A lysine in a loop beside a helix rich in alanine and leucine marks this site, offering its backbone as a hydrogen-bond partner. It belongs to the target, a DUF1659 domain-containing protein from Heliobacteriaceae, and the binder is a nanobody. All structures and outcomes here are computed predictions, untested by experiment.

Target sequence: MAVSKSPISASLRLIAQTGTNAKGEPLFQNRDFKGLKPSATDDNVYAAAEALSGLMSIPVSRIARVDTNQLIEA

Starting nanobody: QLQLVETGGGLVKPGGSLRLSCVVSGFTYSNYADAWVRQAPGKELEWVSSIFPNVGLTYYEDSVKGRFTISTDNAKNTLYLQMSSLKPEDTAVYYCARLGLVITLRPDEYAHWGQGTQVTVSS

Structure prediction before any mutation:
Amino acid sequence: MAVSKSPISASLRLIAQTGTNAKGEPLFQNRDFKGLKPSATDDNVYAAAEALSGLMSIPVSRIARVDTNQLIEA
Amino acid sequence: QLQLVETGGGLVKPGGSLRLSCVVSGFTYSNYADAWVRQAPGKELEWVSSIFPNVGLTYYEDSVKGRFTISTDNAKNTLYLQMSSLKPEDTAVYYCARLGLVITLRPDEYAHWGQGTQVTVSS
């Protein structure tokens, strides 16, 4: 049985530090941008994320992408 | 050598529509962002909308969201701003810009600008 994945959607996720807790540990919040092309390369997504963070003045800690896929039987 | 030329501005009544065009010629970056930016009389530049064609993202300033649509036509090397439900507050010179995207920490620089097109919304 062969199973493959078929792209449904993708989002850009910017992970920003929003502060620290009482123990001094960093607190984080996600900012998601829907409508990312599933076929977009990671290099191009990363460059776009840096441009977006600058435009929105977001103190980005990490850049991620979130891909949702359907599993189908071939 | 990268050149951007805006057209499509004019006088329109409140509630009306206009489509701005920005024809891009010359060298093209492999990864880039396009933007529309406007300046109302006596005001600072205000970002309106951006499109990231290589990754498929668009983003809008809150006051234009739902009324303006940014898009591109690669066959014509043209960036568009479709404006509808126009308000007197939208009166400004509208500029298009293209920023070449490099994998660095300097993502907010707009490298190449057009000369602008006047949009006036008045009854």
């Amino acid at each position: 049985m062969a199973v493959s994945k078929s792209p449904i959607s993708a989002s850009l996720r910017l992970i920003a530090q929003t502060g620290t807790n009482a123990k001094g540990e960093p607190l984080f919040q996600n900012r998601d941008f829907k409508g990312l092309k599933p076929s977009a390369t990671d290099d191009n997504v990363y460059a776009a994320a840096e441009a977006l963070s600058g435009l929105m003045s977001i103190p980005v800690s990490r850049i991620a992408r979130v891909d949702t896929n359907q599993l189908i039987e071939a | 050598q990268l050149q951007l030329v805006e057209t499509g501005g004019g006088l329109v009544k409140p509630g009306g529509s206009l489509r701005l065009s920005c024809v891009v010629s010359g060298f093209t970056y492999s990864n880039y962002a396009d933007a529309w930016v406007r300046q109302a009389p006596g005001k600072e530049l205000e970002w309106v909308s951006s499109i990231f064609p290589n990754v498929g993202l668009t983003y809008y300033e809150d006051s234009v969201k739902g009324r303006f649509t940014i898009s591109t036509d690669n066959a014509k090397n043209t960036l568009y701003l479709q404006m509808s439900s126009l308000k007197p507050e939208d009166t400004a010179v509208y500029y298009c810009a293209r920023l070449g995207l490099v994998i660095t920490l300097r993502p907010d620089e707009y490298a190449h600008w057009g000369q602008g097109t006047q949009v006036t919304v008045s009854s």

Numbering runs sequentially along each chain, without an antibody scheme. Every swap is in the binder, and each step is compared with the working design, the best so far.

## Step 1: L57W

Q: L57 in CDR2 rests against target L12 and L36. Would you expect L57W to loosen the binder's hold?

A: Yes, the predicted hold loosens greatly, and no reliable bound arrangement emerges. Tryptophan is probably too bulky for the space beside these leucines. L57 stays.

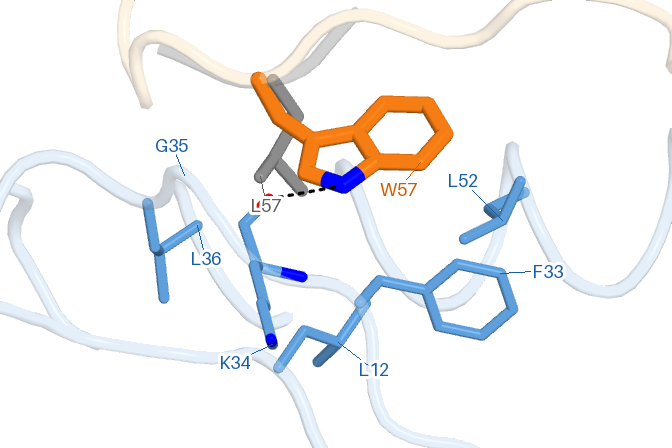
L57W beside target L12, F33, L36 and L52, with the old side chain gray, the new one orange and target residues blue. The close-ups each come from a single predicted structure, whose polar contacts are dashed; a bond that most other predictions lack is treated as absent in the text.

## Step 2: V55W+T104K

Q: V55 in CDR2 nestles among target L36, A40, N44, V45 and A48, its backbone hydrogen-bonded to that of target K37. T104 in CDR3 has no steady contact. Is V55W+T104K harmful or helpful to the complex?

A: Harmful, by prediction, and the binder's placement becomes uncertain. Crowding at position 55 is plausible, but this step cannot separate the swaps. Both are dropped.

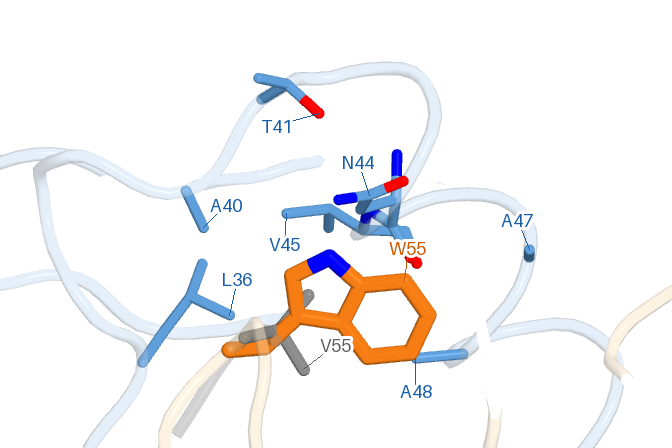
V55W overlaid on the earlier design's pose, near target L36, A40, N44, V45 and A48.

## Step 3: G56Q+L101F

Q: G56 in CDR2 grazes target G35 and K37, while L101 in CDR3 lies against target A47 and A48. Does G56Q+L101F outperform the working design at binding?

A: No, it is predicted to underperform, with no dependable pose. Both swaps add bulk where room may be scarce, and either could be responsible. Neither is kept.

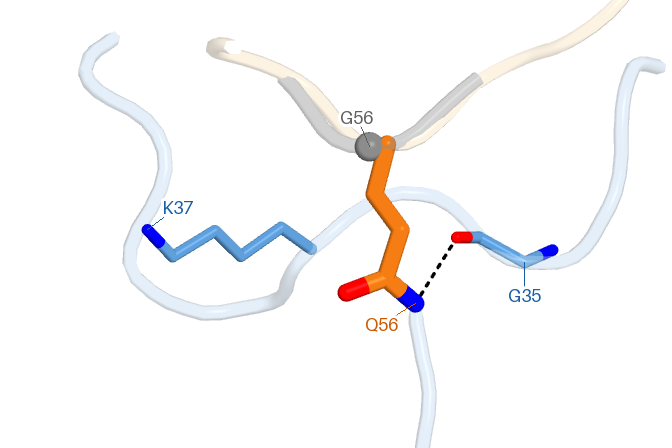
G56Q beside target G35 and K37.

## Step 4: F52V

Q: F52 in CDR2 covers A48, A51 and L52 on the target helix. Would you expect F52V to loosen the hold?

A: Yes, the modelled hold loosens, and the new contacts are uncertain. Valine is nonpolar but probably too short to cover the same patch, so F52 remains.

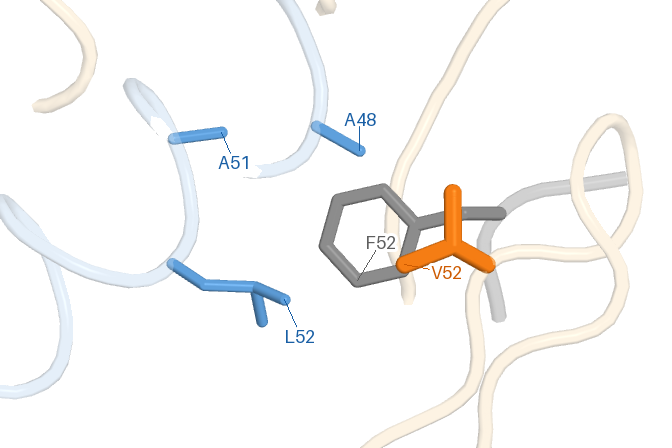
F52V beside target A48, A51 and L52.

## Step 5: F52S

Q: Is F52S, which replaces that same ring over target A48, A51 and L52, harmful or helpful?

A: Harmful in the prediction, again without a settled pose. Small, polar serine likely leaves this hydrophobic surface uncovered. The working design is unchanged.

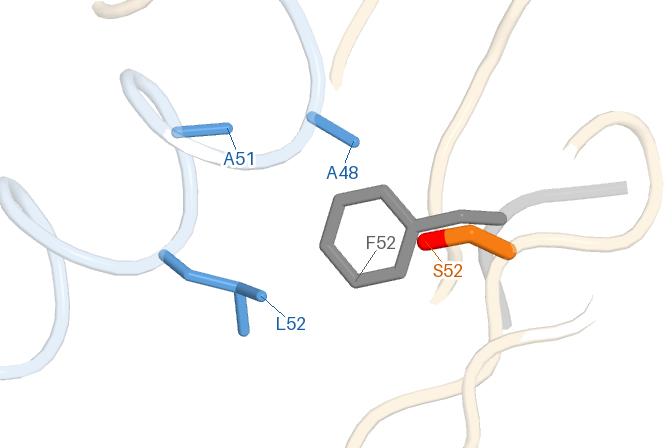
F52S beside target A48, A51 and L52.

## Step 6: V55W

Q: V55 sits between the target's K37 loop and its helix. Does V55W alone outperform the working design?

A: No, it underperforms by a large predicted margin and cannot be placed reliably. Tryptophan probably overfills the recess, which could also disrupt the backbone bond to target K37. V55 stays.

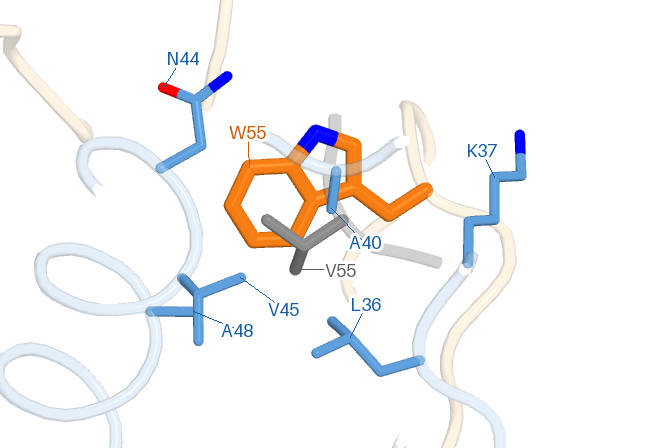
V55W among target L36, K37, A40, N44, V45 and A48.

## Step 7: Y110S

Q: Y110 in CDR3 makes no lasting contact with the target. Would you expect Y110S to loosen the hold?

A: No, it is predicted to tighten it, and Y110S joins the working design. Serine has no steady contact either, but binder N31 gains a hydrogen bond to target N44. The effect may be indirect, perhaps through the way CDR3 settles.

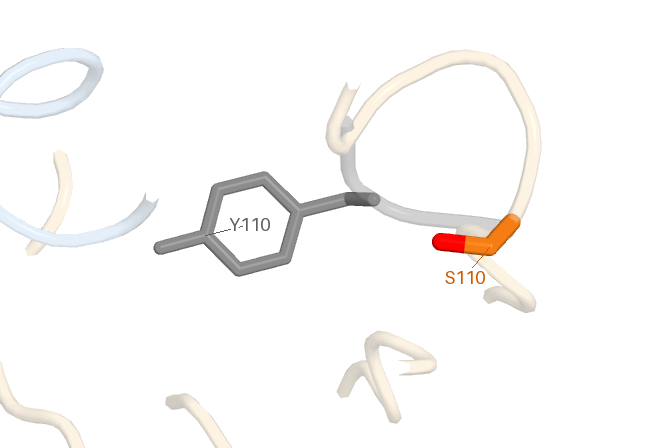
Y110S, with the earlier binder overlaid on the variant's pose and no target residue close enough to draw.

## Step 8: P107V

Q: P107 in CDR3 brushes target A51. Is P107V harmful or helpful?

A: Neither; the computed effect is roughly neutral. Valine loses that light touch, which apparently contributes little here. The working design keeps P107.

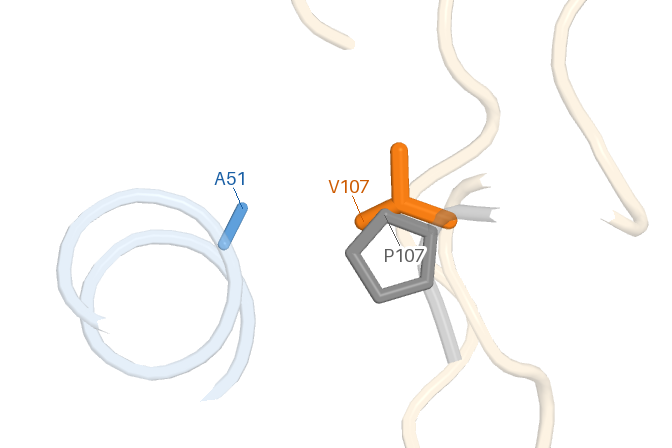
P107V near target A51.

## Step 9: L101I

Q: L101 now leans on target A48. Does L101I outperform the working design?

A: No, it is predicted to underperform. Isoleucine meets target A47 instead, and binder N31 loses both its packing and its hydrogen bond with target N44. Branching nearer the backbone may nudge the binder out of position. L101 stays.

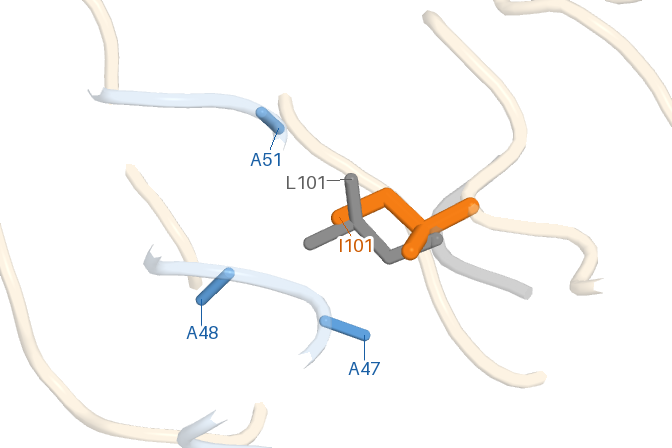
L101I beside target A47, A48 and A51.

## Step 10: L101I+I103L

Q: L101 contacts target A48, and its CDR3 neighbor I103 skims target D43 and A47. Would you expect L101I+I103L to loosen the hold?

A: Yes, the predicted hold loosens. I101 again shifts to target A47, L103 finds no steady partner, and binder N31 stops packing against target N44. The second swap evidently fails to offset the first, and both are dropped.

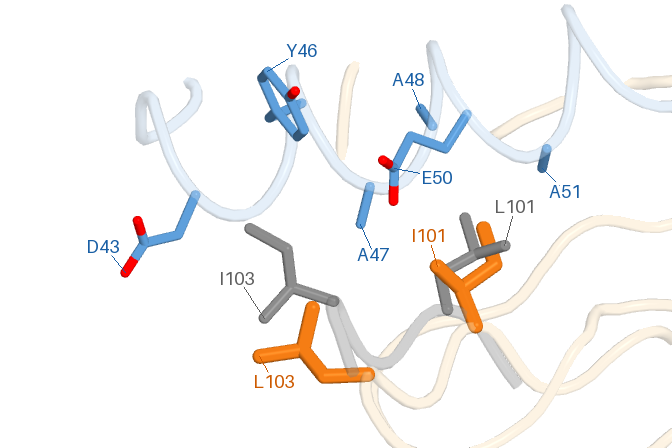
L101I+I103L along target D43, Y46, A47, A48, E50 and A51.

## Step 11: Y59D

Q: Y59 in CDR2 presses against target F33, L52 and L55. Is Y59D harmful or helpful?

A: Harmful, as modelled. Aspartate forms a salt bridge with target R31 and touches target F33 and M56, while binder W47 also reaches M56. These gains probably cannot repay the loss of an aromatic ring over the target leucines. Y59 remains.

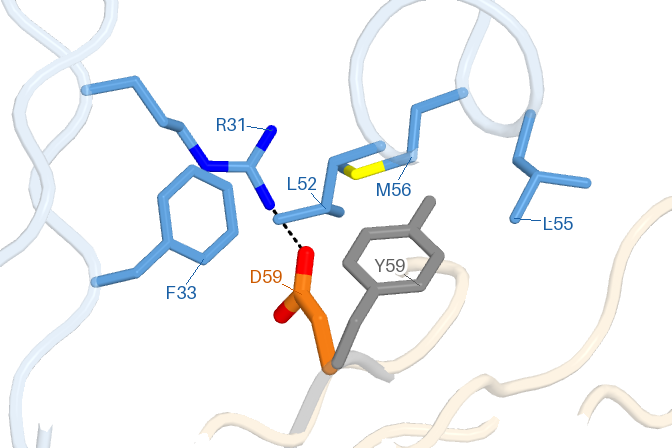
Y59D near target R31, F33, L52, L55 and M56.

## Step 12: L57D

Q: L57 now fits against target L12, F33 and L36. Does L57D outperform the working design?

A: No, predicted binding is far poorer, with no trustworthy pose. Burying a charge among these nonpolar side chains is likely costly. L57 is retained.

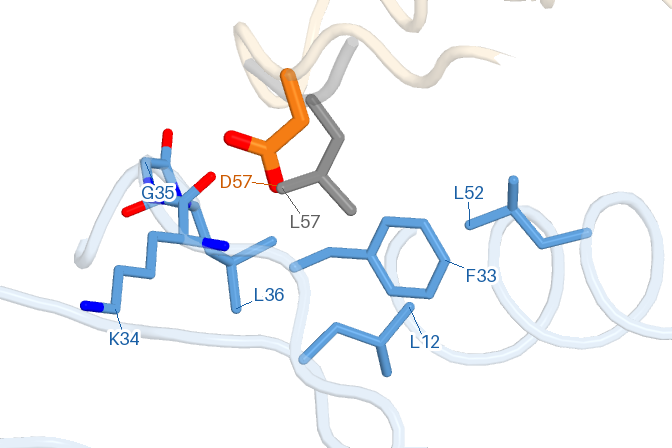
L57D overlaid on the earlier design's pose, near target L12, F33, L36 and L52.

## Step 13: S30D+N54Q

Q: S30 in CDR1 has no steady contact, and N54 in CDR2 lightly touches target K37, A40 and N44. Would you expect S30D+N54Q to loosen the hold?

A: No, the computed hold tightens, and both swaps carry forward. Contacts at these positions are unchanged, but binder N31 gains a hydrogen bond to the backbone of target N44. That bond may explain the gain, though neither swap can be credited alone.

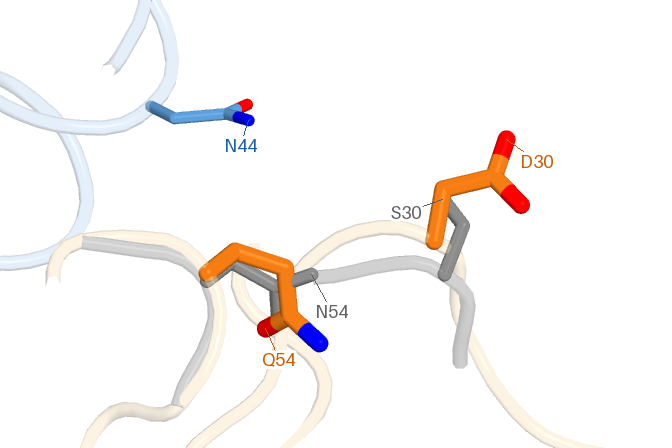
S30D+N54Q with target N44.

## Step 14: Y59F

Q: Y59 currently rests on target L52 and M56. Is Y59F harmful or helpful?

A: Harmful, by prediction, so Y59 stays. Phenylalanine contacts target F33 and L52, binder V55 and L57 pick up target A48 and G35 respectively, and binder K65 no longer sits near the like-charged target R31. These contacts do not explain the loss, but the result suggests that tyrosine's hydroxyl matters.

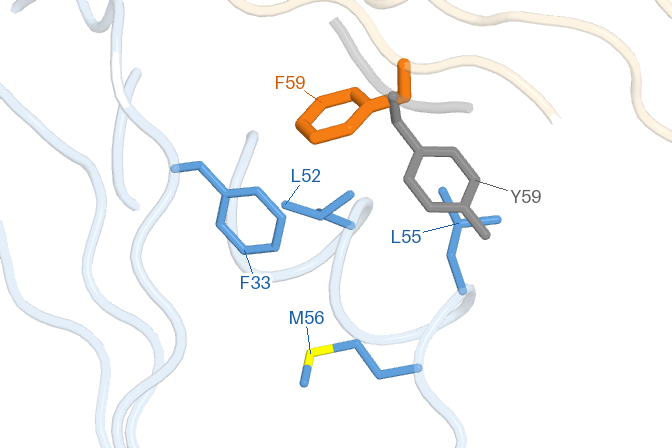
Y59F beside target F33, L52, L55 and M56.

## Step 15: Q54W

Q: Q54 only grazes target K37, A40 and N44. Does Q54W outperform the working design?

A: No, it underperforms in the prediction. Tryptophan makes the same faint contacts, while binder N31 loses its bond to the target N44 backbone and binder L101 leaves target A48. The large ring may unsettle its surroundings without adding useful packing. Q54 remains.

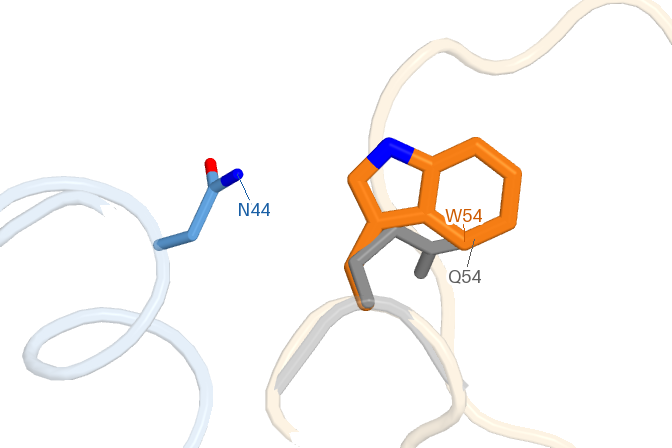
Q54W near target N44.

## Step 16: F52D+I103Y

Q: F52 covers target A48, A51 and L52, and I103 lies against target D43. Would you expect F52D+I103Y to loosen the hold?

A: Yes, the modelled hold loosens greatly, leaving no reliable placement. A charge on the hydrophobic helix face is a likely cause, consistent with the other losses at position 52, though I103Y may contribute. Neither is kept.

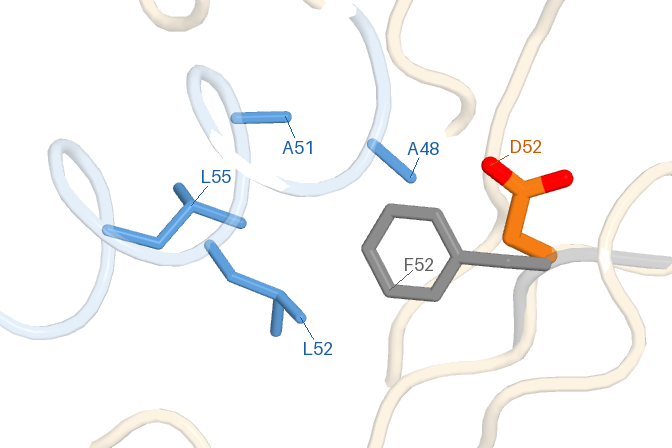
F52D beside target A48, A51, L52 and L55.

## Step 17: T104G

Q: T104 in CDR3 still has no steady partner on the target. Is T104G harmful or helpful?

A: Helpful, as computed, and it enters the working design. The glycine backbone hydrogen-bonds to target E50, binder I103 adds target Y46 and A47, and binder P107 reaches target L55. Binder L101 gives up target A47, and binder K65 parts from target R31. Glycine's flexibility probably lets CDR3 lie closer along the helix.

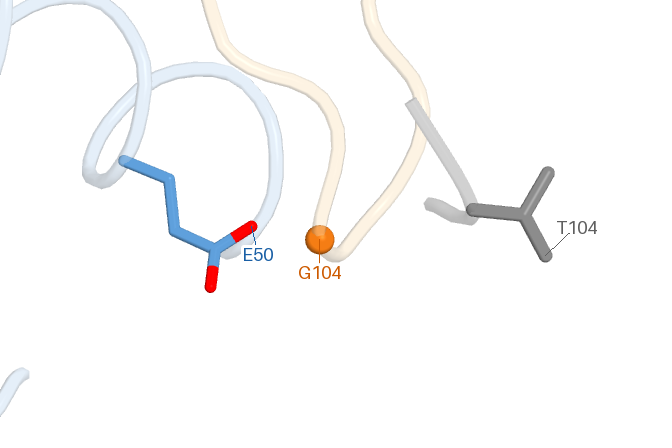
T104G near target E50, with the earlier binder overlaid on the variant's pose.

## What this target wants

The best design overall carries S30D+N54Q+T104G+Y110S and is predicted to bind far better than the start, with a confidently modelled interface.

Final sequence: QLQLVETGGGLVKPGGSLRLSCVVSGFTYDNYADAWVRQAPGKELEWVSSIFPQVGLTYYEDSVKGRFTISTDNAKNTLYLQMSSLKPEDTAVYYCARLGLVIGLRPDESAHWGQGTQVTVSS

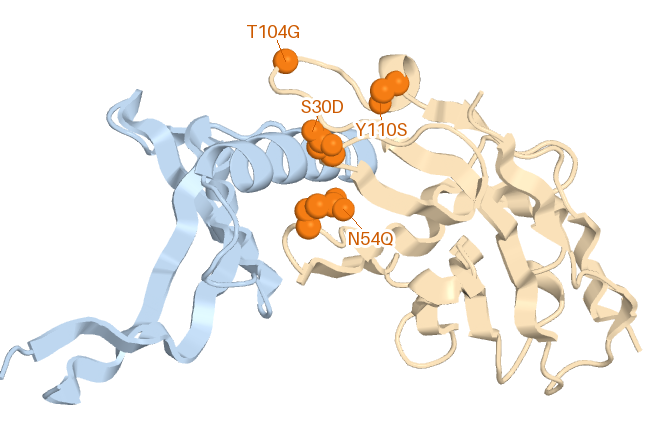
The whole final complex, with the target pale blue, the binder pale orange and side chains that differ from the start as orange spheres.

The predictions favor a closely fitted, largely hydrophobic CDR2. Binder F52 lays an aromatic ring over target A48 and L52, and L57 supplies a medium-sized nonpolar side chain against target L12, F33 and L36. Compact V55 fills the recess between loop and helix, and both it and binder P53 make backbone hydrogen bonds to target K37. Binder position 59 does best with tyrosine, while framework W47 covers target L55.

Around that core, the predictions favor polar binder N31 bonded to target N44, leucine at binder position 101 against target A48, and binder I103 along the helix, followed by a glycine whose backbone can reach target E50. Serine is preferred to tyrosine at binder position 110, despite making no steady contact.

They argue against tryptophan at binder positions 54, 55 and 57, small side chains at 52, aspartate facing the hydrophobic patches, and even the conservative swaps L101I and Y59F.